User: Here are the sequences I'm starting from.
Target, an ATP-binding cassette domain-containing protein from Coprobacillaceae: MIVNSLVSFLFQNYALIDNYTVEKNLQLILDKHDDKRIDDVLDLLHIKDLKSQCVYTLSGGQQQRVALARALLHDTDIMLCDEPTGNLDEHNRDIIIAILKKWMKENKIIIMVTHDLELAKQCDVQLDLNTLS
Binder, a 92-residue minibinder: MDKKKLAKAVKKLLRYRKYYSPEVAKTLEEFEKNAKKEKKVQKNGNFEKALEKQISEIRKLLGDKRLVLVQADEEELKAIYKEADFEEEIKQ

In silico complex, binder last:
């Protein structure tokens, strides 16, 4: 199944199908099944051992990593993230940001919607939509 | 950098949030299988052309910058996301 070829989206509510496995959730954005790419992204996110588990059995942090894995597999030039670290403790937030920065080094654009002002220090551009209208 | 133009282009990408969902993509795929070929291709092509336009504008405005932080309160985000837009755009 192909969602679109241009934009990846990381949803705040993860937008995962709870009764699908991790693997099946990732397959939704692939045109062809690709075990190597799935394994590689799950390895990157330290959740390869969860590949066969149903999403509803996972913690919120684990579900967020699955959602990020799906966004990373959706290999596009722009990723939109809706509160990518909003419900994470500092350790998991740092892990997610490090992964996003690694993804960005492939000449990709990340647009993060967030209230986390500590992240502003690491961004190239800051937009406040409440004042720029 | 023209932040007003950048914000406008970013808002337009955010307005399509519903179309990025895998469940929505699955529904559109099933709709395309059941509909006549010509109409399906035309409708899907318009969505991707709209995305391409905004992405091109964003790249132009950003230059070599890559990481953008966007702040908006919940009411502004709800207005941008237009929770009913998916059904309206499908009907059109």
């Amino acid at each position: 199944m192909i969602v679109n070829s241009l934009v990846s989206f990381l949803f705040q509510n993860y937008a995962l199908i709870d009764n699908y496995t991790v693997e099946k959730n990732l397959q939704l954005i692939l045109d062809k099944h690709d075990d190597k790419r799935i394994d590689d992204v799950l390895d990157l996110l330290h959740i390869k051992d969860l590949k066969s588990q149903c999403v509803y059995t996972l913690s919120g942090g684990q579900q967020q990593r699955v959602a990020l894995a799906r966004a990373l597999l959706h290999d596009t030039d722009i990723m939109l993230c809706d509160e990518p670290t909003g419900n994470l403790d500092e350790h998991n937030r740092d892990i997610i940001i490090a992964i996003l920065k690694k993804w960005m080094k492939e000449n990709k654009i990340i647009i993060m919607v967030t209230h986390d002002l500590e992240l502003a220090k690491q961004c190239d551009v800051q937009l406040d939509l409440n004042t720029l209208s | 950098m023209d932040k007003k133009k950048l914000a406008k282009a970013v808002k337009k990408l955010l307005r399509y949030r519903k179309y990025y969902s895998p469940e929505v993509a699955k529904t559109l795929e099933e709709f395309e299988k059941n509909a006549k070929k010509e109409k399906k291709v035309q409708k899907n092509g318009n969505f991707e052309k709209a995305l391409e336009k905004q992405i091109s504008e964003i790249r132009k405005l950003l230059g070599d910058k890559r990481l953008v932080l966007v702040q908006a309160d919940e009411e502004e985000l709800k207005a941008i996301y237009k929770e009913a837009d998916f059904e309206e755009e499908i009907k059109q």
Where does the binder sit?

Advisor: Mostly on a greasy face of the target. Binder helix 1 lies over the target's L80, I111, V113 and L127, and helix 3 over its L6, V7, I78 and I109. Binder strand 67-71 pairs, backbone to backbone, with target strands around I110-T114 and V125-L127. The binder loop after helix 1 points toward the target loop that follows F9. All the structures and binding outcomes we'll discuss come from a structure prediction model, not from experiments.

User: Take K26->R with L28->P. K26 is in that binder loop and L28 is in helix 2; neither has a steady target contact. I need a binder at least as good as the incumbent, here the starting design. Is this variant predicted to clear that bar?

Advisor: Yes, it is predicted to surpass it, so both substitutions are carried forward. R26's side chain hydrogen-bonds to the backbone of the target's N13, and P28 packs against its I17 and Y20. The likely gain is a wider grip on this target loop, but the substitutions came together, so neither earns the credit alone.

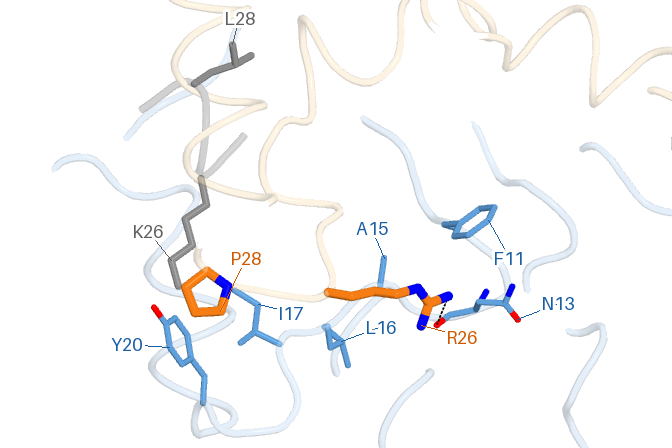
K26->R and L28->P near the target's F11, N13, A15, L16, I17 and Y20, with old side chains gray, new ones orange and target residues blue. Only one of the repeated predictions is pictured each time, with dashes for its possible hydrogen bonds; the text follows the consensus of the predictions, so the two can differ.

User: Next, V24->Q, in the same binder loop. V24 packs against the target's F9 and A15. Is the variant predicted to hold onto the target as well as before?

Advisor: Yes, and even better, by the prediction; Q24 joins the incumbent. Its side chain hydrogen-bonds to the backbone of the target's N13 and A15 while resting on F11, Y14 and A15. Glutamine's polar amide can probably use backbone groups that valine cannot. R26 gives up its own bond to N13 and now packs on A15.

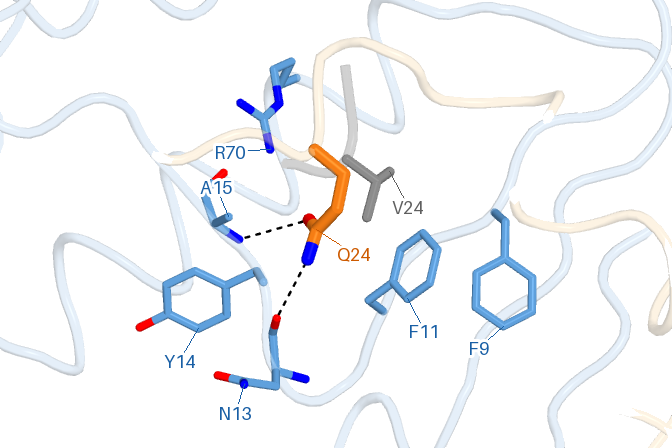
V24->Q beside the target's F9, F11, N13, Y14, A15 and R70.

User: Now L62->I with L77->N. L62, in helix 3, packs on the target's I109, and L77, in helix 4, on its V113. Would the pair be predicted to help or hurt the interaction?

Advisor: Hurt, and badly, according to the model. The incumbent stays. I62 still covers I109, but N77 has no steady target contact. Polar asparagine is probably a poor partner for greasy V113, though the pair was never split, so the blame can't be assigned.

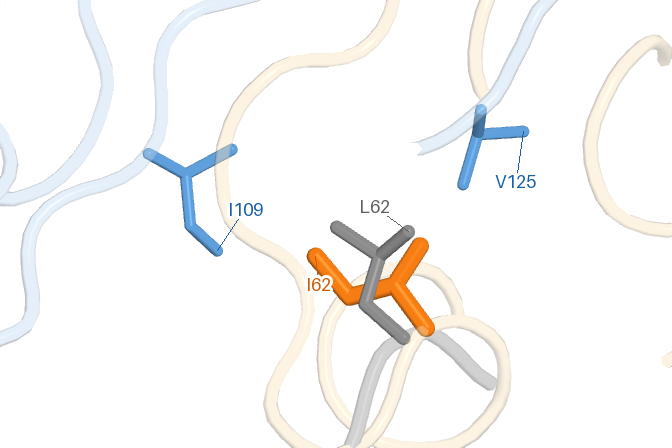
L62->I near the target's I109 and V125.

User: Please excuse the basic question, but what are P28->K and E38->Y together predicted to do to affinity? P28 packs on the target's I17 and Y20, and E38, also in helix 2, hydrogen-bonds through its side chain to the backbone of N4.

Advisor: They are predicted to reduce it, so neither is kept. K28 still meets Y20 but loses I17. Y38 actually gains contacts, packing on I2, V3 and N4 and bonding to the backbone of V3 and N4. A charged lysine may suit I17 poorly, but this pairing doesn't isolate that effect.

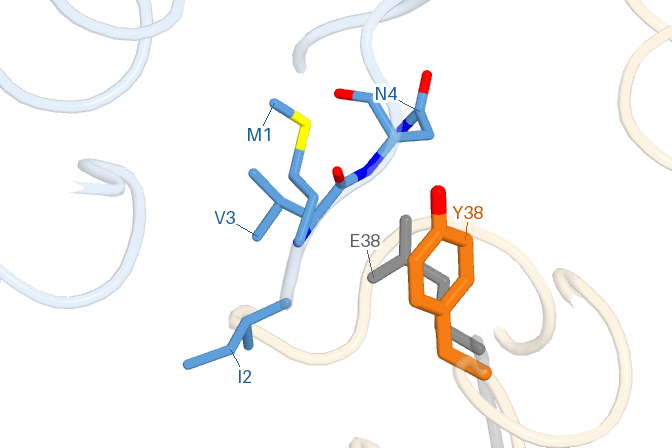
E38->Y near the target's M1, I2, V3 and N4.

User: What about R26->F? In the incumbent, R26 packs on the target's A15. I need something at least as good; is this variant predicted to get there?

Advisor: No, it is predicted to fall short. F26 also packs on A15, and little else moves, so the contacts don't explain the drop. Losing arginine's positive charge is one possible cause.

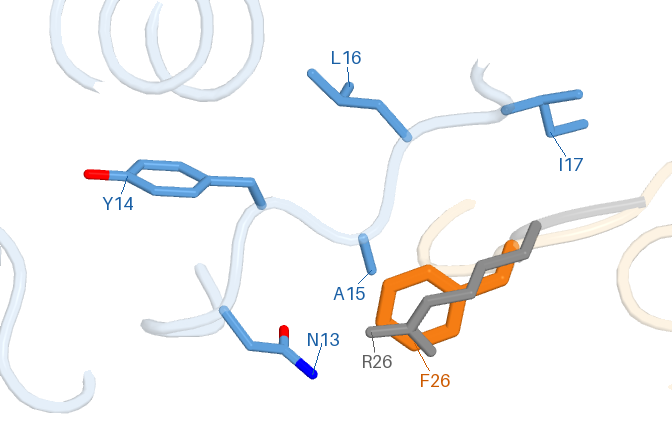
R26->F near the target's N13, Y14, A15, L16 and I17.

User: Then A25->G with L67->V. A25 only grazes the target's A15, L16 and I17. L67, in the binder's strand, packs on K101, M104, I110, M112 and C123, and its backbone pairs with D124 and V125. Does the model expect this variant to hold on as well as before?

Advisor: No, it is expected to hold on far less well, and the incumbent stands. V67 keeps the backbone pairing along with M104 and C123, but loses K101, I110 and M112. The smaller valine probably fills this patch less completely. G25 changes little in direct contact, yet its share of the loss can't be ruled out.

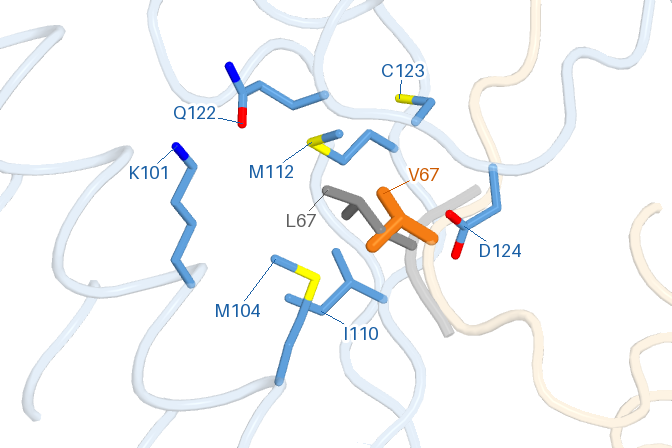
L67->V among the target's K101, M104, I110, M112, Q122, C123 and D124.

User: Would E23->D be predicted to help or hurt? E23, in the loop, packs on the target's L28, I29 and R70, and its backbone hydrogen-bonds to R70.

Advisor: Neither, really: the prediction is about level, and the incumbent keeps E23. D23 loses L28 but holds I29 and R70, forms a salt bridge with R70 and hydrogen-bonds to H74. Both residues carry the negative charge that should suit R70, which may be why they come out alike.

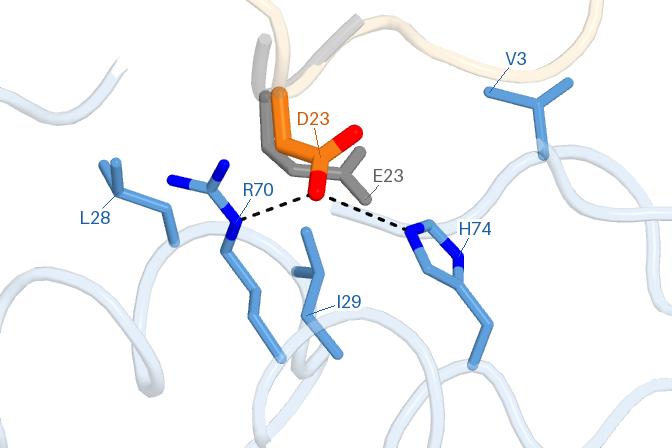
E23->D near the target's V3, L28, I29, R70 and H74.

User: Another basic question, sorry: what is K65->R predicted to do to affinity? K65 sits in the loop before the binder's strand and packs on the target's D124 and V125.

Advisor: It is predicted to reduce it, so K65 stays. R65 packs on the same two residues and carries the same charge. The contacts here offer no clear reason for the loss.

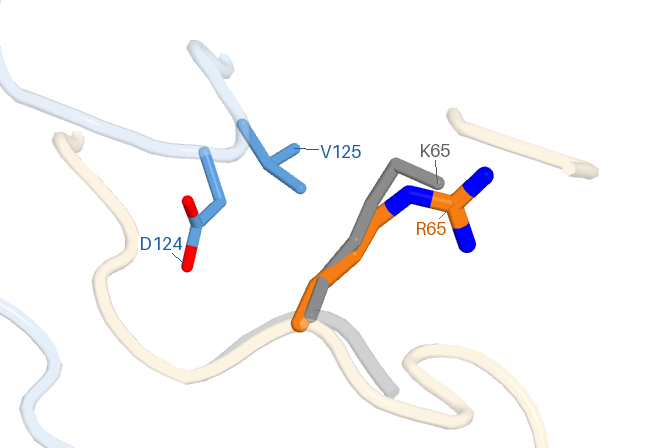
K65->R near the target's D124 and V125.

User: Back to position 26, with R26->S. R26 rests on the target's A15. Does this variant match the incumbent in the predictions, or better it?

Advisor: Neither; it is predicted to fall short. S26 makes only light contact with A15, L16, I17 and D18, and Q24 loses its bond to the N13 backbone. Serine is short and uncharged, so it probably offers this loop less than arginine does.

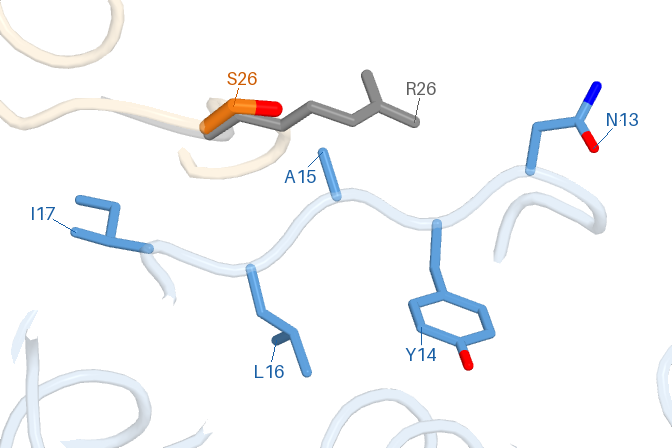
R26->S near the target's N13, Y14, A15, L16 and I17.

User: And E23->I? E23 packs on the target's L28, I29 and R70, with a backbone hydrogen bond to R70. Is the grip predicted to survive?

Advisor: Not fully; the variant is predicted to hold on less well. I23 keeps I29, R70 and the backbone bond, but loses L28. Isoleucine also has no negative charge to set against R70, a likely reason it trails both acidic residues.

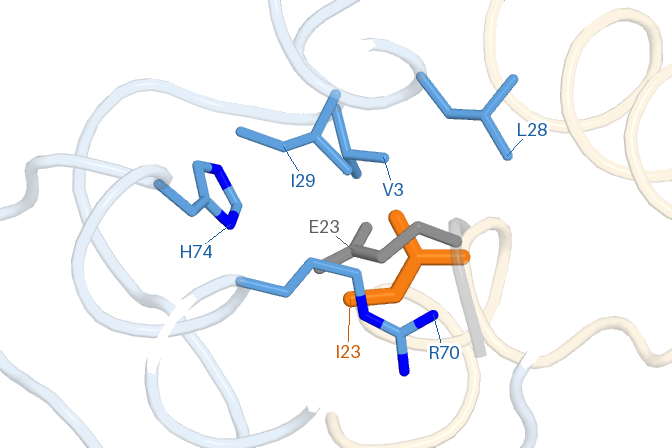
E23->I near the target's V3, L28, I29, R70 and H74.

User: Would P28->S, on its own, be expected to help or hurt? P28 packs on the target's I17 and Y20.

Advisor: Hurt, by the prediction, so proline stays. S28 still packs on Y20 but not on I17, and Q24's bond to N13 disappears as well. A small polar serine probably has little to offer I17.

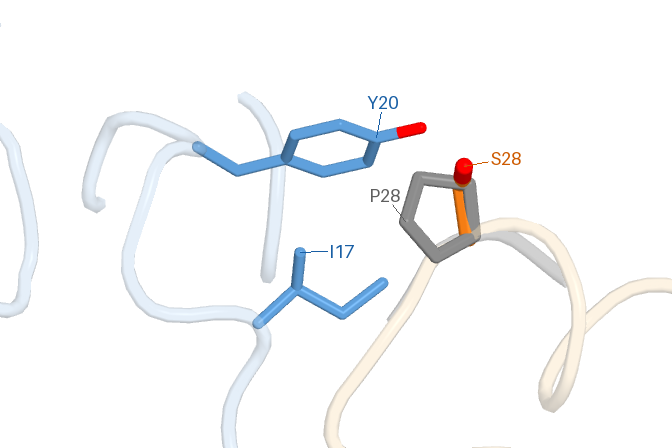
P28->S near the target's I17 and Y20.

User: What are R59->P and L69->K together predicted to do to affinity? R59, in helix 3, forms a salt bridge with the target's D77. L69, in the strand, packs on T114, L119, A120 and C123, while its backbone pairs with V125 and L127.

Advisor: They are predicted to reduce it severely, and both are dropped. P59 packs on I109 but has no salt bridge. K69 keeps the backbone pairing, A120 and C123, adds Q126, and loses T114 and L119. Losing R59's charge opposite D77 is a plausible cost, but the two substitutions can't be told apart.

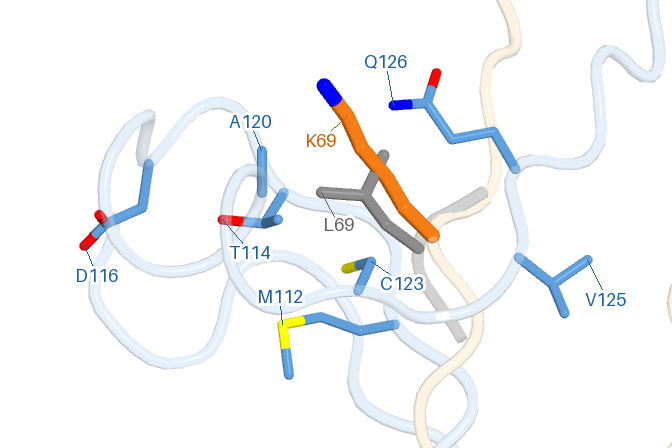
L69->K near the target's M112, T114, D116, A120, C123, V125 and Q126.

User: Then L69->Y alone, starting from those same L69 contacts. I need a variant at least as good as the incumbent; is this one predicted to be?

Advisor: Yes, it is predicted to match it, without a clear gain, so the incumbent stays as it is. Y69 keeps T114, A120, C123 and the strand pairing, adds Q126, and its side chain hydrogen-bonds to the backbone of T114. It gives up L119. Tyrosine is both aromatic and polar, which probably lets it offset that loss.

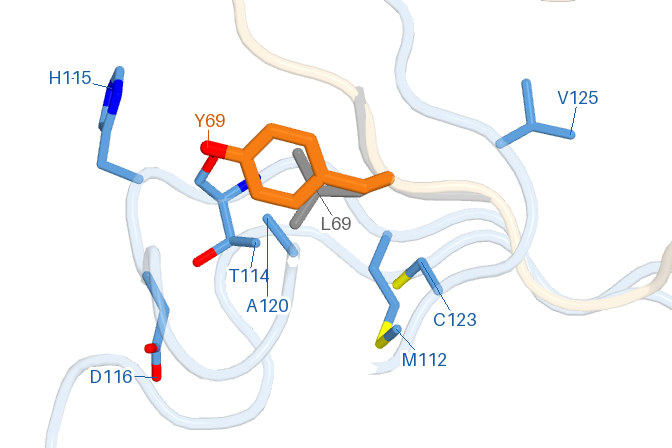
L69->Y near the target's M112, T114, H115, D116, A120, C123 and V125.

User: On helix 1, V10->E. V10 packs on the target's I111. Is the variant predicted to hold on as well as before?

Advisor: No, far less well. E10 still lies against I111, but Y20 loses V7 and S8, and L14 loses L80. A negative charge is probably a bad match for such a greasy surface.

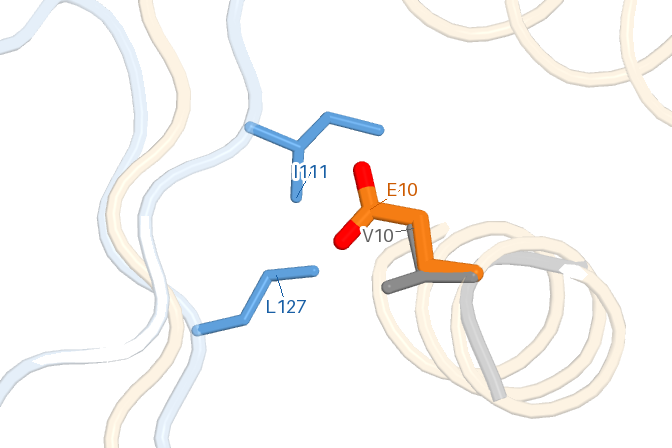
V10->E near the target's I111 and L127.

User: Would Q24->F be predicted to help or hurt? Q24 packs on the target's F11, Y14 and A15, and its side chain bonds to the backbone of N13 and A15.

Advisor: Hurt, so Q24 is retained. F24 still packs on F11 and A15 but loses Y14 and both hydrogen bonds. Phenylalanine has no polar group with which to replace them, the likely reason for the predicted drop.

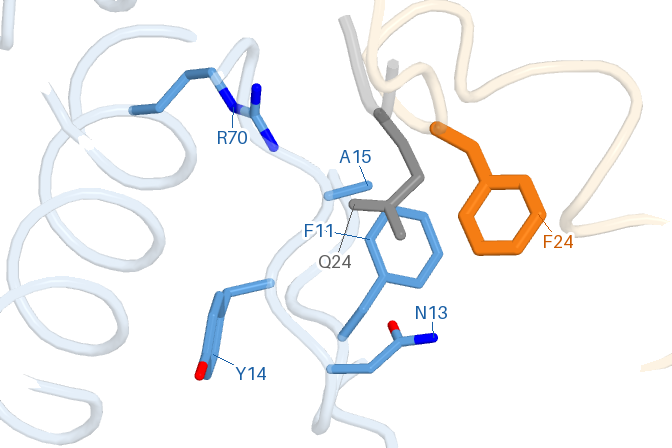
Q24->F near the target's F11, N13, Y14, A15 and R70.

User: Last, Y20->L. Y20, in helix 1, packs on the target's V7, S8, F9 and L80. What is the predicted effect on affinity?

Advisor: A reduction. L20 keeps F9 and gains N4, including a backbone hydrogen bond, but loses V7, S8 and L80. Leucine is smaller and lacks the aromatic ring, so it probably covers this patch less well.

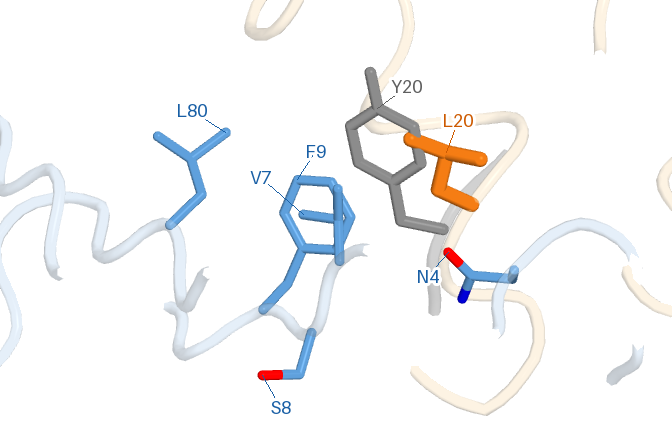
Y20->L near the target's N4, V7, S8, F9 and L80.

User: So which design finishes on top?

Advisor: The one carrying K26->R, L28->P and V24->Q, which is predicted to bind better than the starting design.
Final binder: MDKKKLAKAVKKLLRYRKYYSPEQARTPEEFEKNAKKEKKVQKNGNFEKALEKQISEIRKLLGDKRLVLVQADEEELKAIYKEADFEEEIKQ

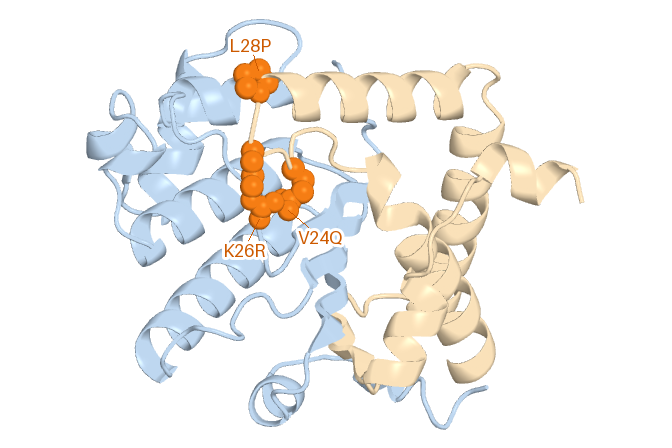
The whole final complex, with the target pale blue, the binder pale orange and the side chains that differ from the start shown as orange spheres.

User: What does this target want from a binder, then?

Advisor: The predictions favor a greasy core with a polar, well-fitted loop beside it. On helix 1, they favor a nonpolar residue at position 10, facing the target's I111, and strongly disfavor glutamate there. Position 20 favors tyrosine over leucine, against V7, S8, F9 and L80.

In the loop, glutamine at 24 is favored over both valine and phenylalanine, fitting a need for polar contact with the backbone of N13 and A15. Position 23 favors an acid near R70: glutamate and aspartate come out level, and isoleucine trails. Arginine at 26 is favored over phenylalanine and serine, while its advantage over lysine was only seen alongside L28->P. Proline at 28 beats serine in a direct comparison, next to I17 and Y20.

In the strand, position 69 accepts leucine or tyrosine. Lysine there appeared only in a poor pair, so doubt remains. Leucine at 67 looks worth keeping for its broad packing, but valine was tried only together with A25->G. Keeping L62, L77 and R59 is likewise the cautious choice, since their substitutions also came in pairs. Lysine at 65 is favored over arginine, for no visible reason.

What to avoid, on these predictions, is charge against I111, and swaps in the loop that give up polar contacts. Extra contacts alone are no guarantee either: the variant with Y38 gained several and was still predicted to be weaker.